The starting design is a 113-residue nanobody (VHH) modelled against two helical stretches and the nearby loops of 4a-hydroxytetrahydrobiopterin dehydratase from an Actinomycetes bacterium. All structures and effects described here come from computation, not experiment.

Target sequence: MSSAAPLSHEVIDAALADSPWVRDGDVMTLTKTCGSFPESLGFVVAVGAIAESLDHHPDIAIAYTKVTLRVSTHDAGALTEKDLELAARVDKLA

Starting nanobody: DVQLQASGGGSVQAGGSLRLSCVASQNISRFLFMGWYRQVPGSQRERVALIYDDEKFYAGSVEGRFTISRDNAKNSIYLQMNNLKPEDSAVYYCRAFLKGFYWGQGTQVTVSS

This is the structural model for those sequences.
């Protein structure tokens, strides 16, 4: 089994053009401010379910109603389609 | 909505060639990028080729042997596979990205030694 292949920053940036995720080097970051603390916890749980189904997990930070997600493909040392798939799935959450 | 239809798989002797086709139900110029993936039973799908705009990217294991191409007029991408090896035997899938990923149904490629 081979590891996921890297995607160029150009491809990543194009994929994120209509997305709230931002690329910085080989990390993609999303910051979301939720309407309440329970909503932020619910969002984190939903992200967790997506991450588990993809076997690809972001770092998650929560400060009251602000959630920060950071994702990268560490074994590739780069961003890959795994990062984009997570981002796209998270973007579809209501 | 978005449908991708892959074809062209089959059986071939090592050293032979096959050409896979993937036809989209929508204008392929709408997709940000498209690619070919393959899966051997018991393994995860791996990307073998990707086309973004007119730029082409290949997995190291197929570079120099496989060529991805796009024909916007036929709403299709292709994978020309030359000098096939038994290790290339797999189910091949096409995939497209537009604010999310879409998969085509797979086509079996079997390379005999």
């Amino acid at each position: 089994m081979s590891s996921a292949a890297p995607l160029s920053h150009e491809v990543i940036d194009a994929a994120l053009a209509d997305s709230p995720w931002v690329r910085d080097g080989d990390v993609m970051t999303l910051t979301k401010t939720c309407g309440s603390f329970p909503e932020s916890l619910g969002f984190v749980v939903a992200v967790g379910a997506i991450a588990e189904s993809l076997d690809h997990h972001p770092d998650i930070a929560i400060a009251y109603t602000k959630v920060t997600l950071r994702v990268s493909t560490h074994d590739a040392g780069a961003l890959t389609e795994k990062d984009l798939e997570l981002a796209a799935r998270v973007d579809k959450l209501a | 909505d978005v449908q991708l239809q892959a074809s062209g798989g089959g059986s071939v002797q090592a050293g032979g060639s096959l050409r896979l086709s993937c036809v989209a139900s929508q204008n392929i110029s709408r997709f940000l990028f498209m690619g070919w993936y393959r899966q051997v039973p018991g393994s995860q799908r791996e990307r073998v080729a990707l086309i973004y705009d007119d730029e082409k990217f290949y997995a190291g294991s197929v570079e120099g042997r496989f060529t991805i191409s796009r024909d916007n007029a036929k709403n299709s991408i292709y994978l020309q596979m030359n000098n096939l090896k038994p290790e290339d035997s797999a189910v091949y899938y096409c995939r497209a990205f537009l604010k999310g990923f879409y998969w085509g149904q797979g086509t079996q490629v079997t390379v005999s030694s």

Numbering runs sequentially along each chain, with no antibody scheme. In the nanobody's CDR1, Leu32 rests on the target's Ala14 and Ala15, and Phe33 on its Val11 and Leu84. In CDR2, Tyr52 covers the target's Glu10, Val11 and Ala14, while Glu55 lies near the like-charged Glu10.

From CDR3, Arg95 forms a salt bridge with the target's Glu85, Phe97 meets its Ala15, Lys99 its Asp18, and Phe101 its Glu81, Leu84 and Glu85. In the framework, Gln44 touches the target's Met1, and Arg47 pairs with its Glu81 and hydrogen-bonds to its Pro6 backbone.

## Round 1

What does Tyr52His + Asp53Lys in CDR2 do to the starting design?

The ranking stays about level, and the starting design remains the current lead. Lys53 makes a salt bridge with the target's Glu10, where Asp53 had no steady partner. The smaller His52 keeps the target's Val11 but lets go of Glu10 and Ala14. The two effects could cancel, or both could be small.

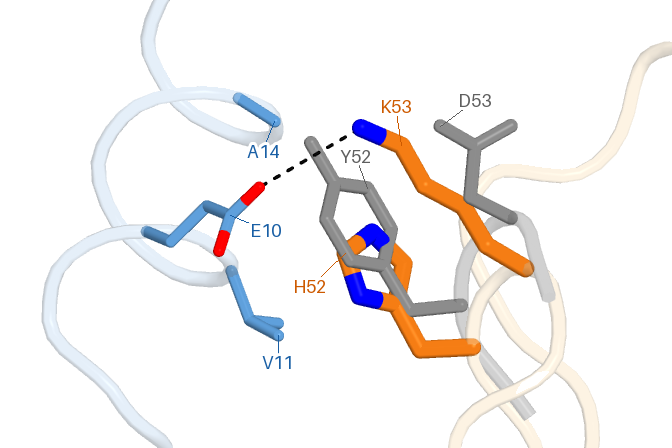
Tyr52His + Asp53Lys near the target's Glu10, Val11 and Ala14, with old side chains gray, new ones orange and target residues blue. Each close-up shows one of several predicted models, with close polar atoms joined by dashes; the text counts only contacts that most of the models share.

## Round 2

How does Leu32Lys + Asp53Gly, spanning CDR1 and CDR2, compare?

It is predicted to boost binding and becomes the current lead. Lys32 trades leucine's packing on the target's Ala14 and Ala15 for a salt bridge with Asp18, while position 53 still has no steady contact. The new charge pair is a plausible cause, but removing an aspartate near an acidic surface could also help.

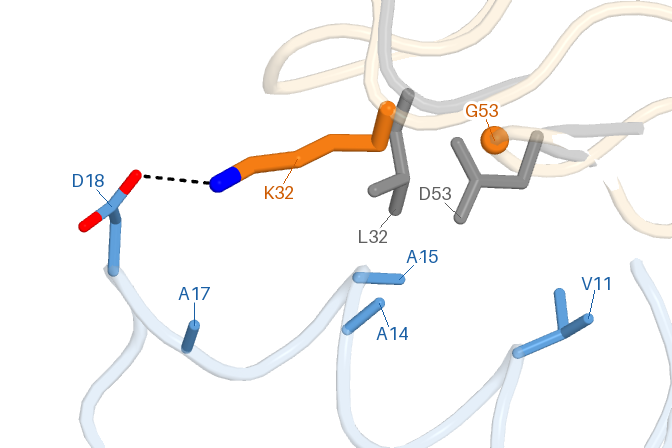
Leu32Lys + Asp53Gly with the target's Ala14, Ala15 and Asp18.

## Round 3

What follows from Lys32Asp + Glu55Phe?

The variant ranks far worse, with no reliable placement on the target. Asp32 would put a negative charge where lysine paired with the target's Asp18, so repulsion is a likely factor. Phe55 removes a like charge near the target's Glu10 but adds a bulky ring, and its own effect is unknown.

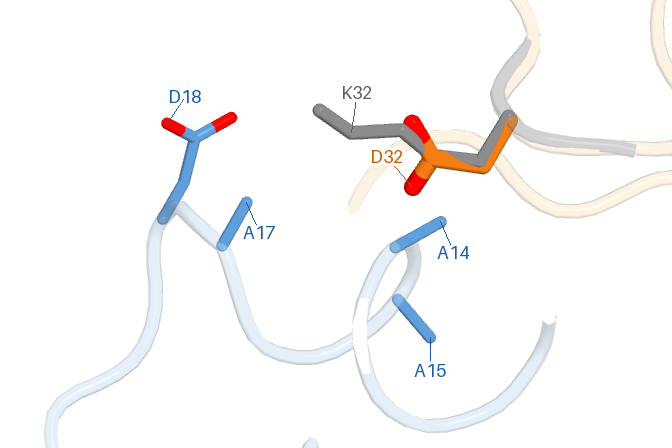
Lys32Asp laid onto the earlier design's pose, near the target's Ala14, Ala15 and Asp18.

## Round 4

How does the current lead respond to Phe33Trp + Tyr52Lys?

Predicted binding is greatly diminished, and the complex becomes uncertain. The nanobody's Phe33 bridged the target's Val11 and Leu84, a spot that may be too tight for tryptophan. Lys52 could complement the target's Glu10, but it gives up a ring lying over Val11 and Ala14. Either substitution could be responsible.

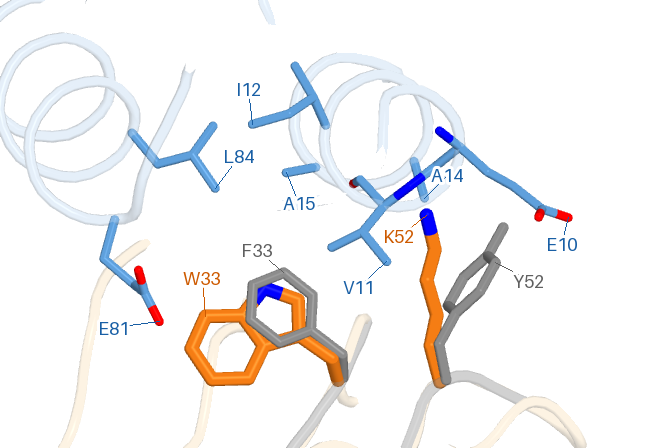
Phe33Trp + Tyr52Lys overlaid on the earlier design's pose, with the target's Glu10, Val11, Ala14 and Leu84.

## Round 5

Where does Leu50Thr + Arg95Tyr, in CDR2 and CDR3, rank?

It ranks far worse than the current lead, and no dependable binding mode emerges. The nanobody's Leu50 only grazed the target's Leu7 and Val11, whereas Arg95 paired with its Glu85. Neutral tyrosine cannot replace that salt bridge, which makes it the likelier cause, though the shorter, more polar Thr50 may contribute.

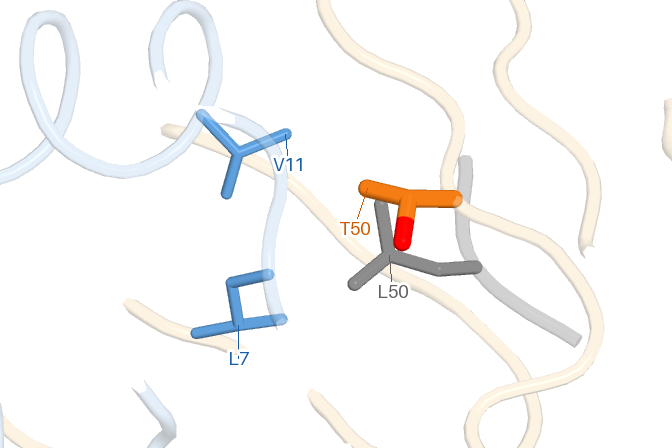
Leu50Thr beside the target's Leu7 and Val11.

## Round 6

What is the effect of Leu50Trp + Phe97Val?

This pair is predicted to diminish binding sharply, leaving the nanobody's position unresolved. Trp50 adds a large ring where leucine lightly touched the target's Leu7 and Val11. Val97 removes the ring that reached the target's Ala15. Crowding at one site, a gap at the other, or both could account for the result.

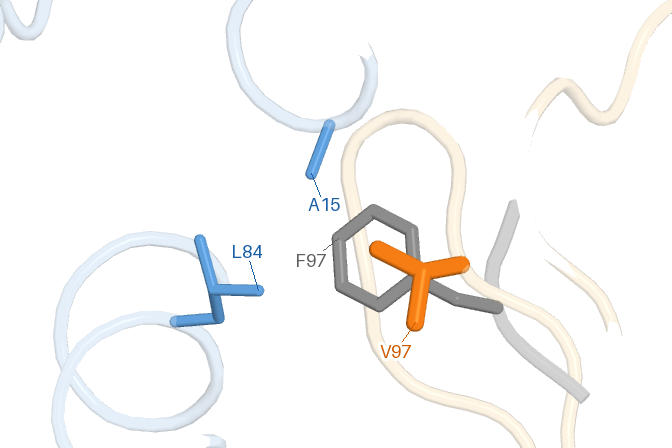
Phe97Val near the target's Ala15 and Leu84.

## Round 7

How does Phe33Trp + Tyr52Pro fare?

It ranks far worse and has no trustworthy pose. Trp33 again enlarges the side chain between the target's Val11 and Leu84. Pro52 removes the aromatic cover over the target's Glu10, Val11 and Ala14, and its constrained backbone may distort CDR2. The two effects cannot be separated.

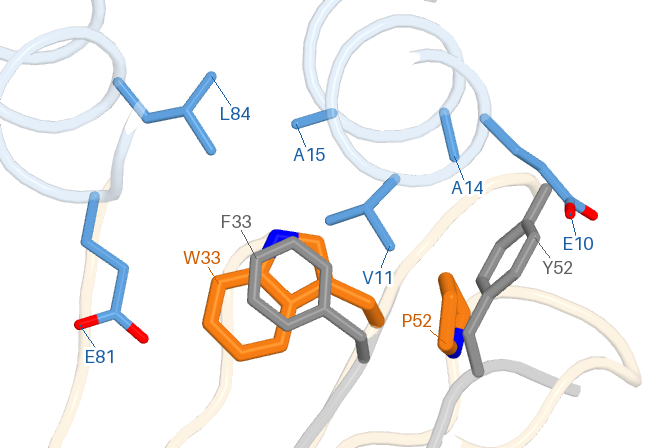
Phe33Trp + Tyr52Pro with the target's Glu10, Val11, Ala14 and Leu84.

## Round 8

What does Phe101Trp in CDR3 do on its own?

A steep fall in binding is predicted, and the nanobody no longer docks convincingly. Its Phe101 lay against the target's Leu84 and the flanking Glu81 and Glu85. Tryptophan is also aromatic and largely nonpolar, so this single substitution suggests a site that is particular about size and shape.

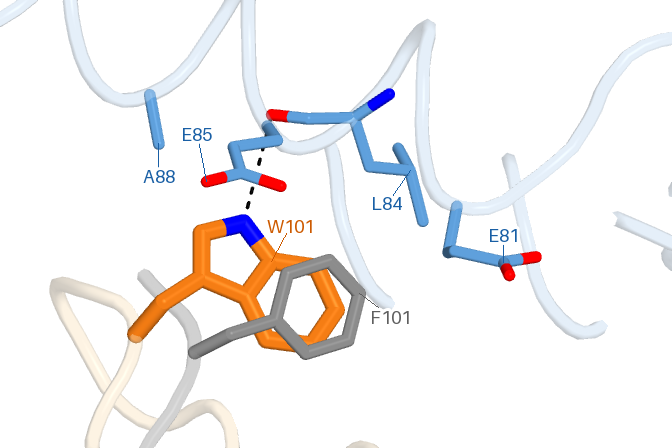
Phe101Trp against the target's Glu81, Leu84, Glu85 and Ala88.

## Round 9

What happens with Lys32Arg + Phe33Trp, side by side in CDR1?

The design ranks far worse, without a well-defined complex. Arginine keeps the charge that paired with the target's Asp18, so it is the milder change in principle. Trp33, which replaces the ring on the target's Val11 and Leu84, has now appeared in three large drops. That makes it suspect, although it is never tested alone.

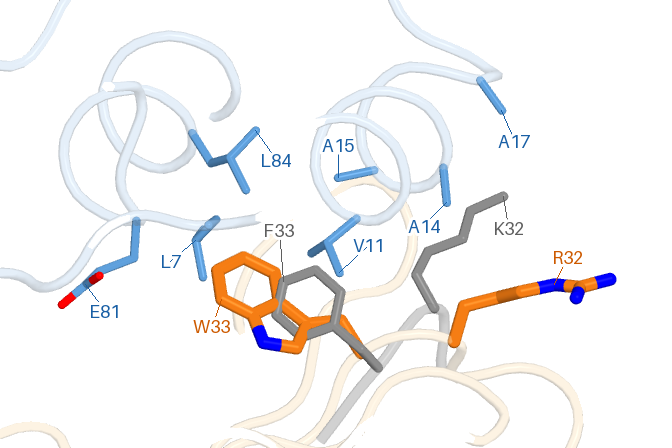
Lys32Arg + Phe33Trp near the target's Val11, Ala14, Ala15 and Leu84.

## Round 10

How does Phe97Leu + Phe101Leu in CDR3 affect the ranking?

The variant ranks far worse, and its placement is unreliable. The nanobody's two rings covered the target's Ala15 and the patch formed by Glu81, Leu84 and Glu85. Leucine is hydrophobic but lacks their reach and flat face, so greasiness alone appears insufficient at one or both positions.

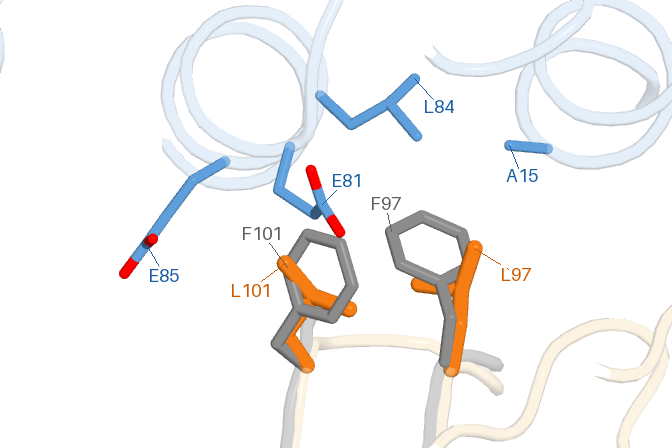
Phe97Leu + Phe101Leu placed on the earlier design's pose, with the target's Ala15, Glu81, Leu84 and Glu85.

## Round 11

What comes of Tyr52His by itself?

It is predicted to boost binding and joins Lys32 and Gly53 in the current lead. His52 touches only the target's Val11, where tyrosine also reached Glu10 and Ala14. Elsewhere, the nanobody's Lys32 gains packing on the target's Ala15. A smaller ring may let CDR1 settle closer, though the contacts at position 52 do not explain the gain. Round 1 had different residues at 32 and 53, so context may matter.

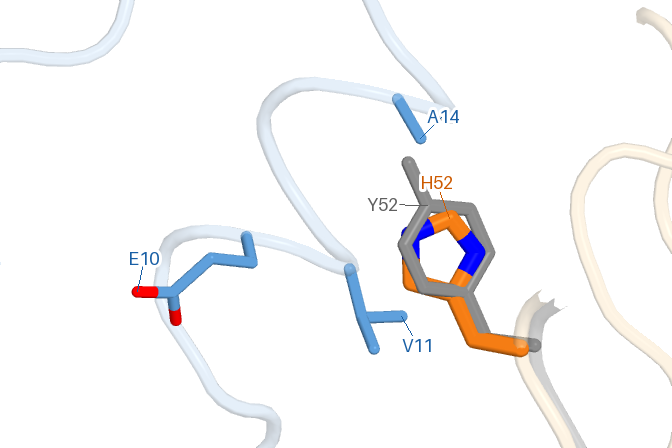
Tyr52His beside the target's Glu10, Val11 and Ala14.

## Round 12

How does the current lead take Phe101Asp?

Predicted binding is heavily diminished, with no credible docking arrangement. Aspartate removes the ring from the target's Leu84 and would bring a negative charge between its Glu81 and Glu85. Lost packing and repulsion probably combine. Together with the tryptophan and leucine variants, this points to a close fit for phenylalanine.

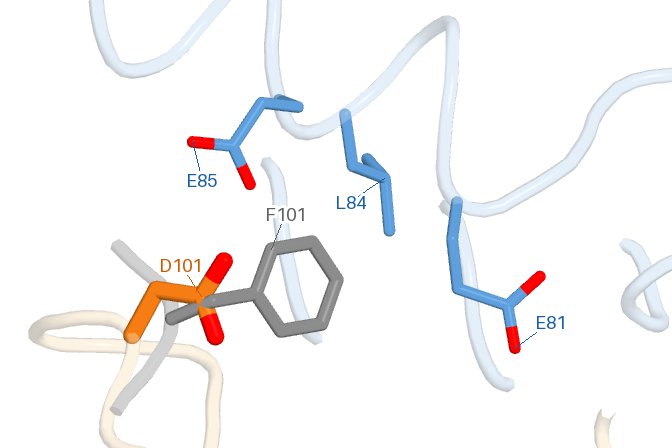
Phe101Asp superimposed on the earlier design's pose, by the target's Glu81, Leu84 and Glu85.

## Round 13

What is the outcome of Lys32Phe + Arg95Tyr?

The pair ranks far worse, and the modelled pose is doubtful. The nanobody's Lys32 lay along the target's Ala14 and Ala15 and paired with Asp18, while Arg95 paired with the target's Glu85. Aromatic rings can supply packing but neither salt bridge. Losing two positive charges against an acidic face is a plausible cause, with each one's share unknown.

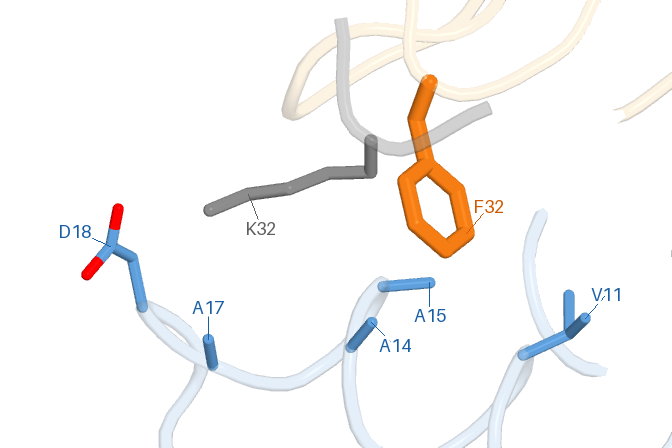
Lys32Phe near the target's Ala14, Ala15 and Asp18.

## Round 14

What difference does Phe97Tyr make?

The ranking is essentially unchanged, and the current lead keeps Phe97. Tyrosine preserves the contact with the target's Ala15 and also reaches Leu84. The site seems to tolerate an added hydroxyl when the ring is retained, but the extra contact brings no clear benefit.

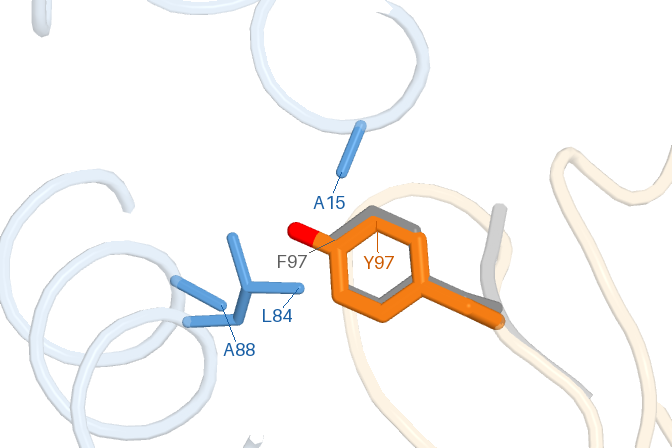
Phe97Tyr with the target's Ala15, Leu84 and Ala88.

## Round 15

And what of Phe97Tyr + Gly100Glu, both in CDR3?

Predicted binding holds about steady, so neither substitution is adopted here. Tyr97 rests on the target's Ala15. Glu100 forms a salt bridge with the target's Lys92, where glycine only brushed Ala88. Set beside round 14, the bridge adds little, perhaps because exposed charge pairs compete with water.

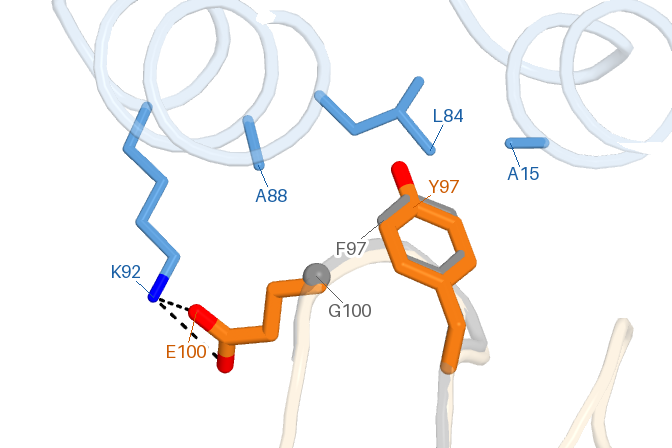
Phe97Tyr + Gly100Glu near the target's Ala15, Leu84, Ala88 and Lys92.

## Round 16

How does Leu50Phe in CDR2 compare?

It ranks worse and is set aside. Phe50 packs against the target's Leu7 and Val11 more fully than leucine did, and the nanobody's Arg95 gains a salt bridge with the target's Glu81. However, the nanobody's Glu55 now sits close to the target's Glu10. The larger ring may shift the interface enough to bring those like charges together, outweighing the added contacts.

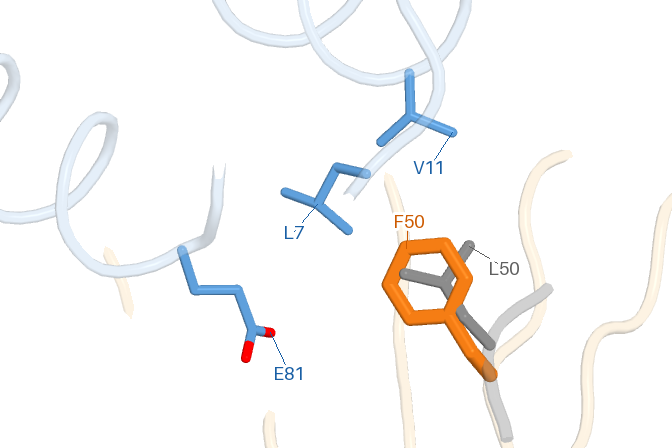
Leu50Phe with the target's Leu7, Val11 and Glu81.

## Round 17

What results from Phe57His + Gly100Glu, in CDR2 and CDR3?

The combination ranks better and becomes the current lead. His57 gives up phenylalanine's contact with the target's Val11 and finds no steady replacement. Glu100, in place of a glycine that skimmed the target's Ala88, both lies against Lys92 and pairs with its charge. That closer fit may help, but Glu100 brought no clear gain in round 15, so it cannot take sole credit.

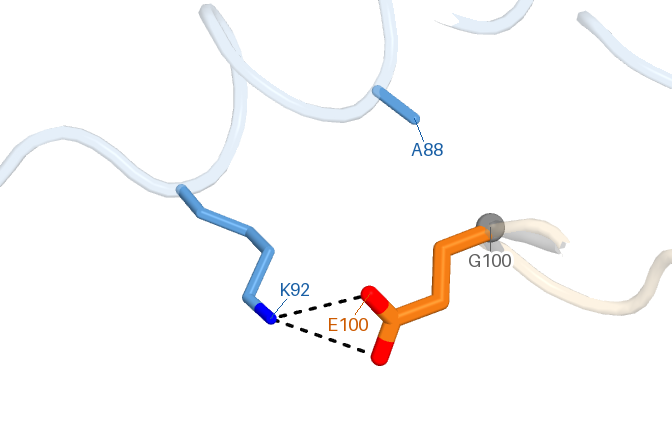
Gly100Glu beside the target's Ala88 and Lys92.

## Round 18

What does Glu55Thr + His57Tyr do in CDR2?

A boost in binding is predicted, and both substitutions are kept. Neither old side chain had a steady contact. Tyr57 now lies against the target's Ser8 and Val11 and hydrogen-bonds to Ser8, while neutral Thr55 lightly touches Glu10. The nanobody's Arg47 also gains a hydrogen bond to the target's Ala5 backbone and packing on Leu7. A ring with a polar tip suits this mixed surface, and shedding a negative charge may help too.

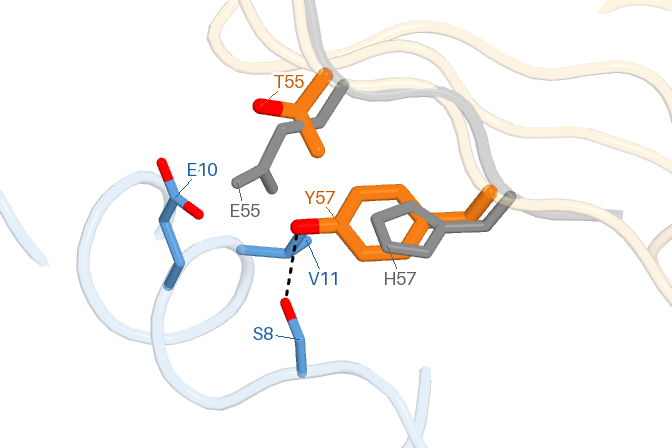
Glu55Thr + His57Tyr near the target's Ser8, Glu10 and Val11.

## The final design

The round 18 design is the best overall. It ranks far better than the start and has a confidently predicted interface. It carries Leu32Lys + Tyr52His + Asp53Gly + Glu55Thr + Phe57Tyr + Gly100Glu.

Final nanobody: DVQLQASGGGSVQAGGSLRLSCVASQNISRFKFMGWYRQVPGSQRERVALIHGDTKYYAGSVEGRFTISRDNAKNSIYLQMNNLKPEDSAVYYCRAFLKEFYWGQGTQVTVSS

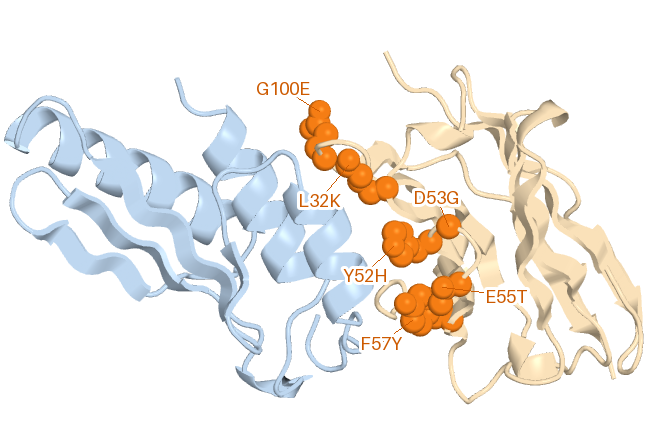
The whole final complex, with the target pale blue, the nanobody pale orange and side chains that differ from the start as orange spheres.

## What this target wants

The predictions favor well-fitted rings on the target's nonpolar center of Val11, Ala14, Ala15 and Leu84. That means phenylalanine at nanobody positions 33 and 101, and phenylalanine or tyrosine at 97. Histidine is favored at 52, where it covers the target's Glu10, Val11 and Ala14 in the final model, and tyrosine at 57 adds a hydrogen bond to the target's Ser8.

Around that center, they favor complementary charges: the nanobody's Lys32, Arg47 and Arg95 face the target's Asp18, Glu81 and Glu85, respectively, and its Glu100 faces the target's Lys92. Framework Tyr37 also hydrogen-bonds to the target's Glu81, though neither it nor Arg47 is varied. The leading design has small, neutral residues at 53 and 55.

The clearest things to avoid are tryptophan or aspartate at 101 and phenylalanine at 50. Paired substitutions also argue, less directly, against tryptophan at 33, aliphatic residues at 97, and losing the positive charge at 32 or 95. Added bulk or another salt bridge does not reliably boost predicted binding, and fit appears to matter more than the amount of contact.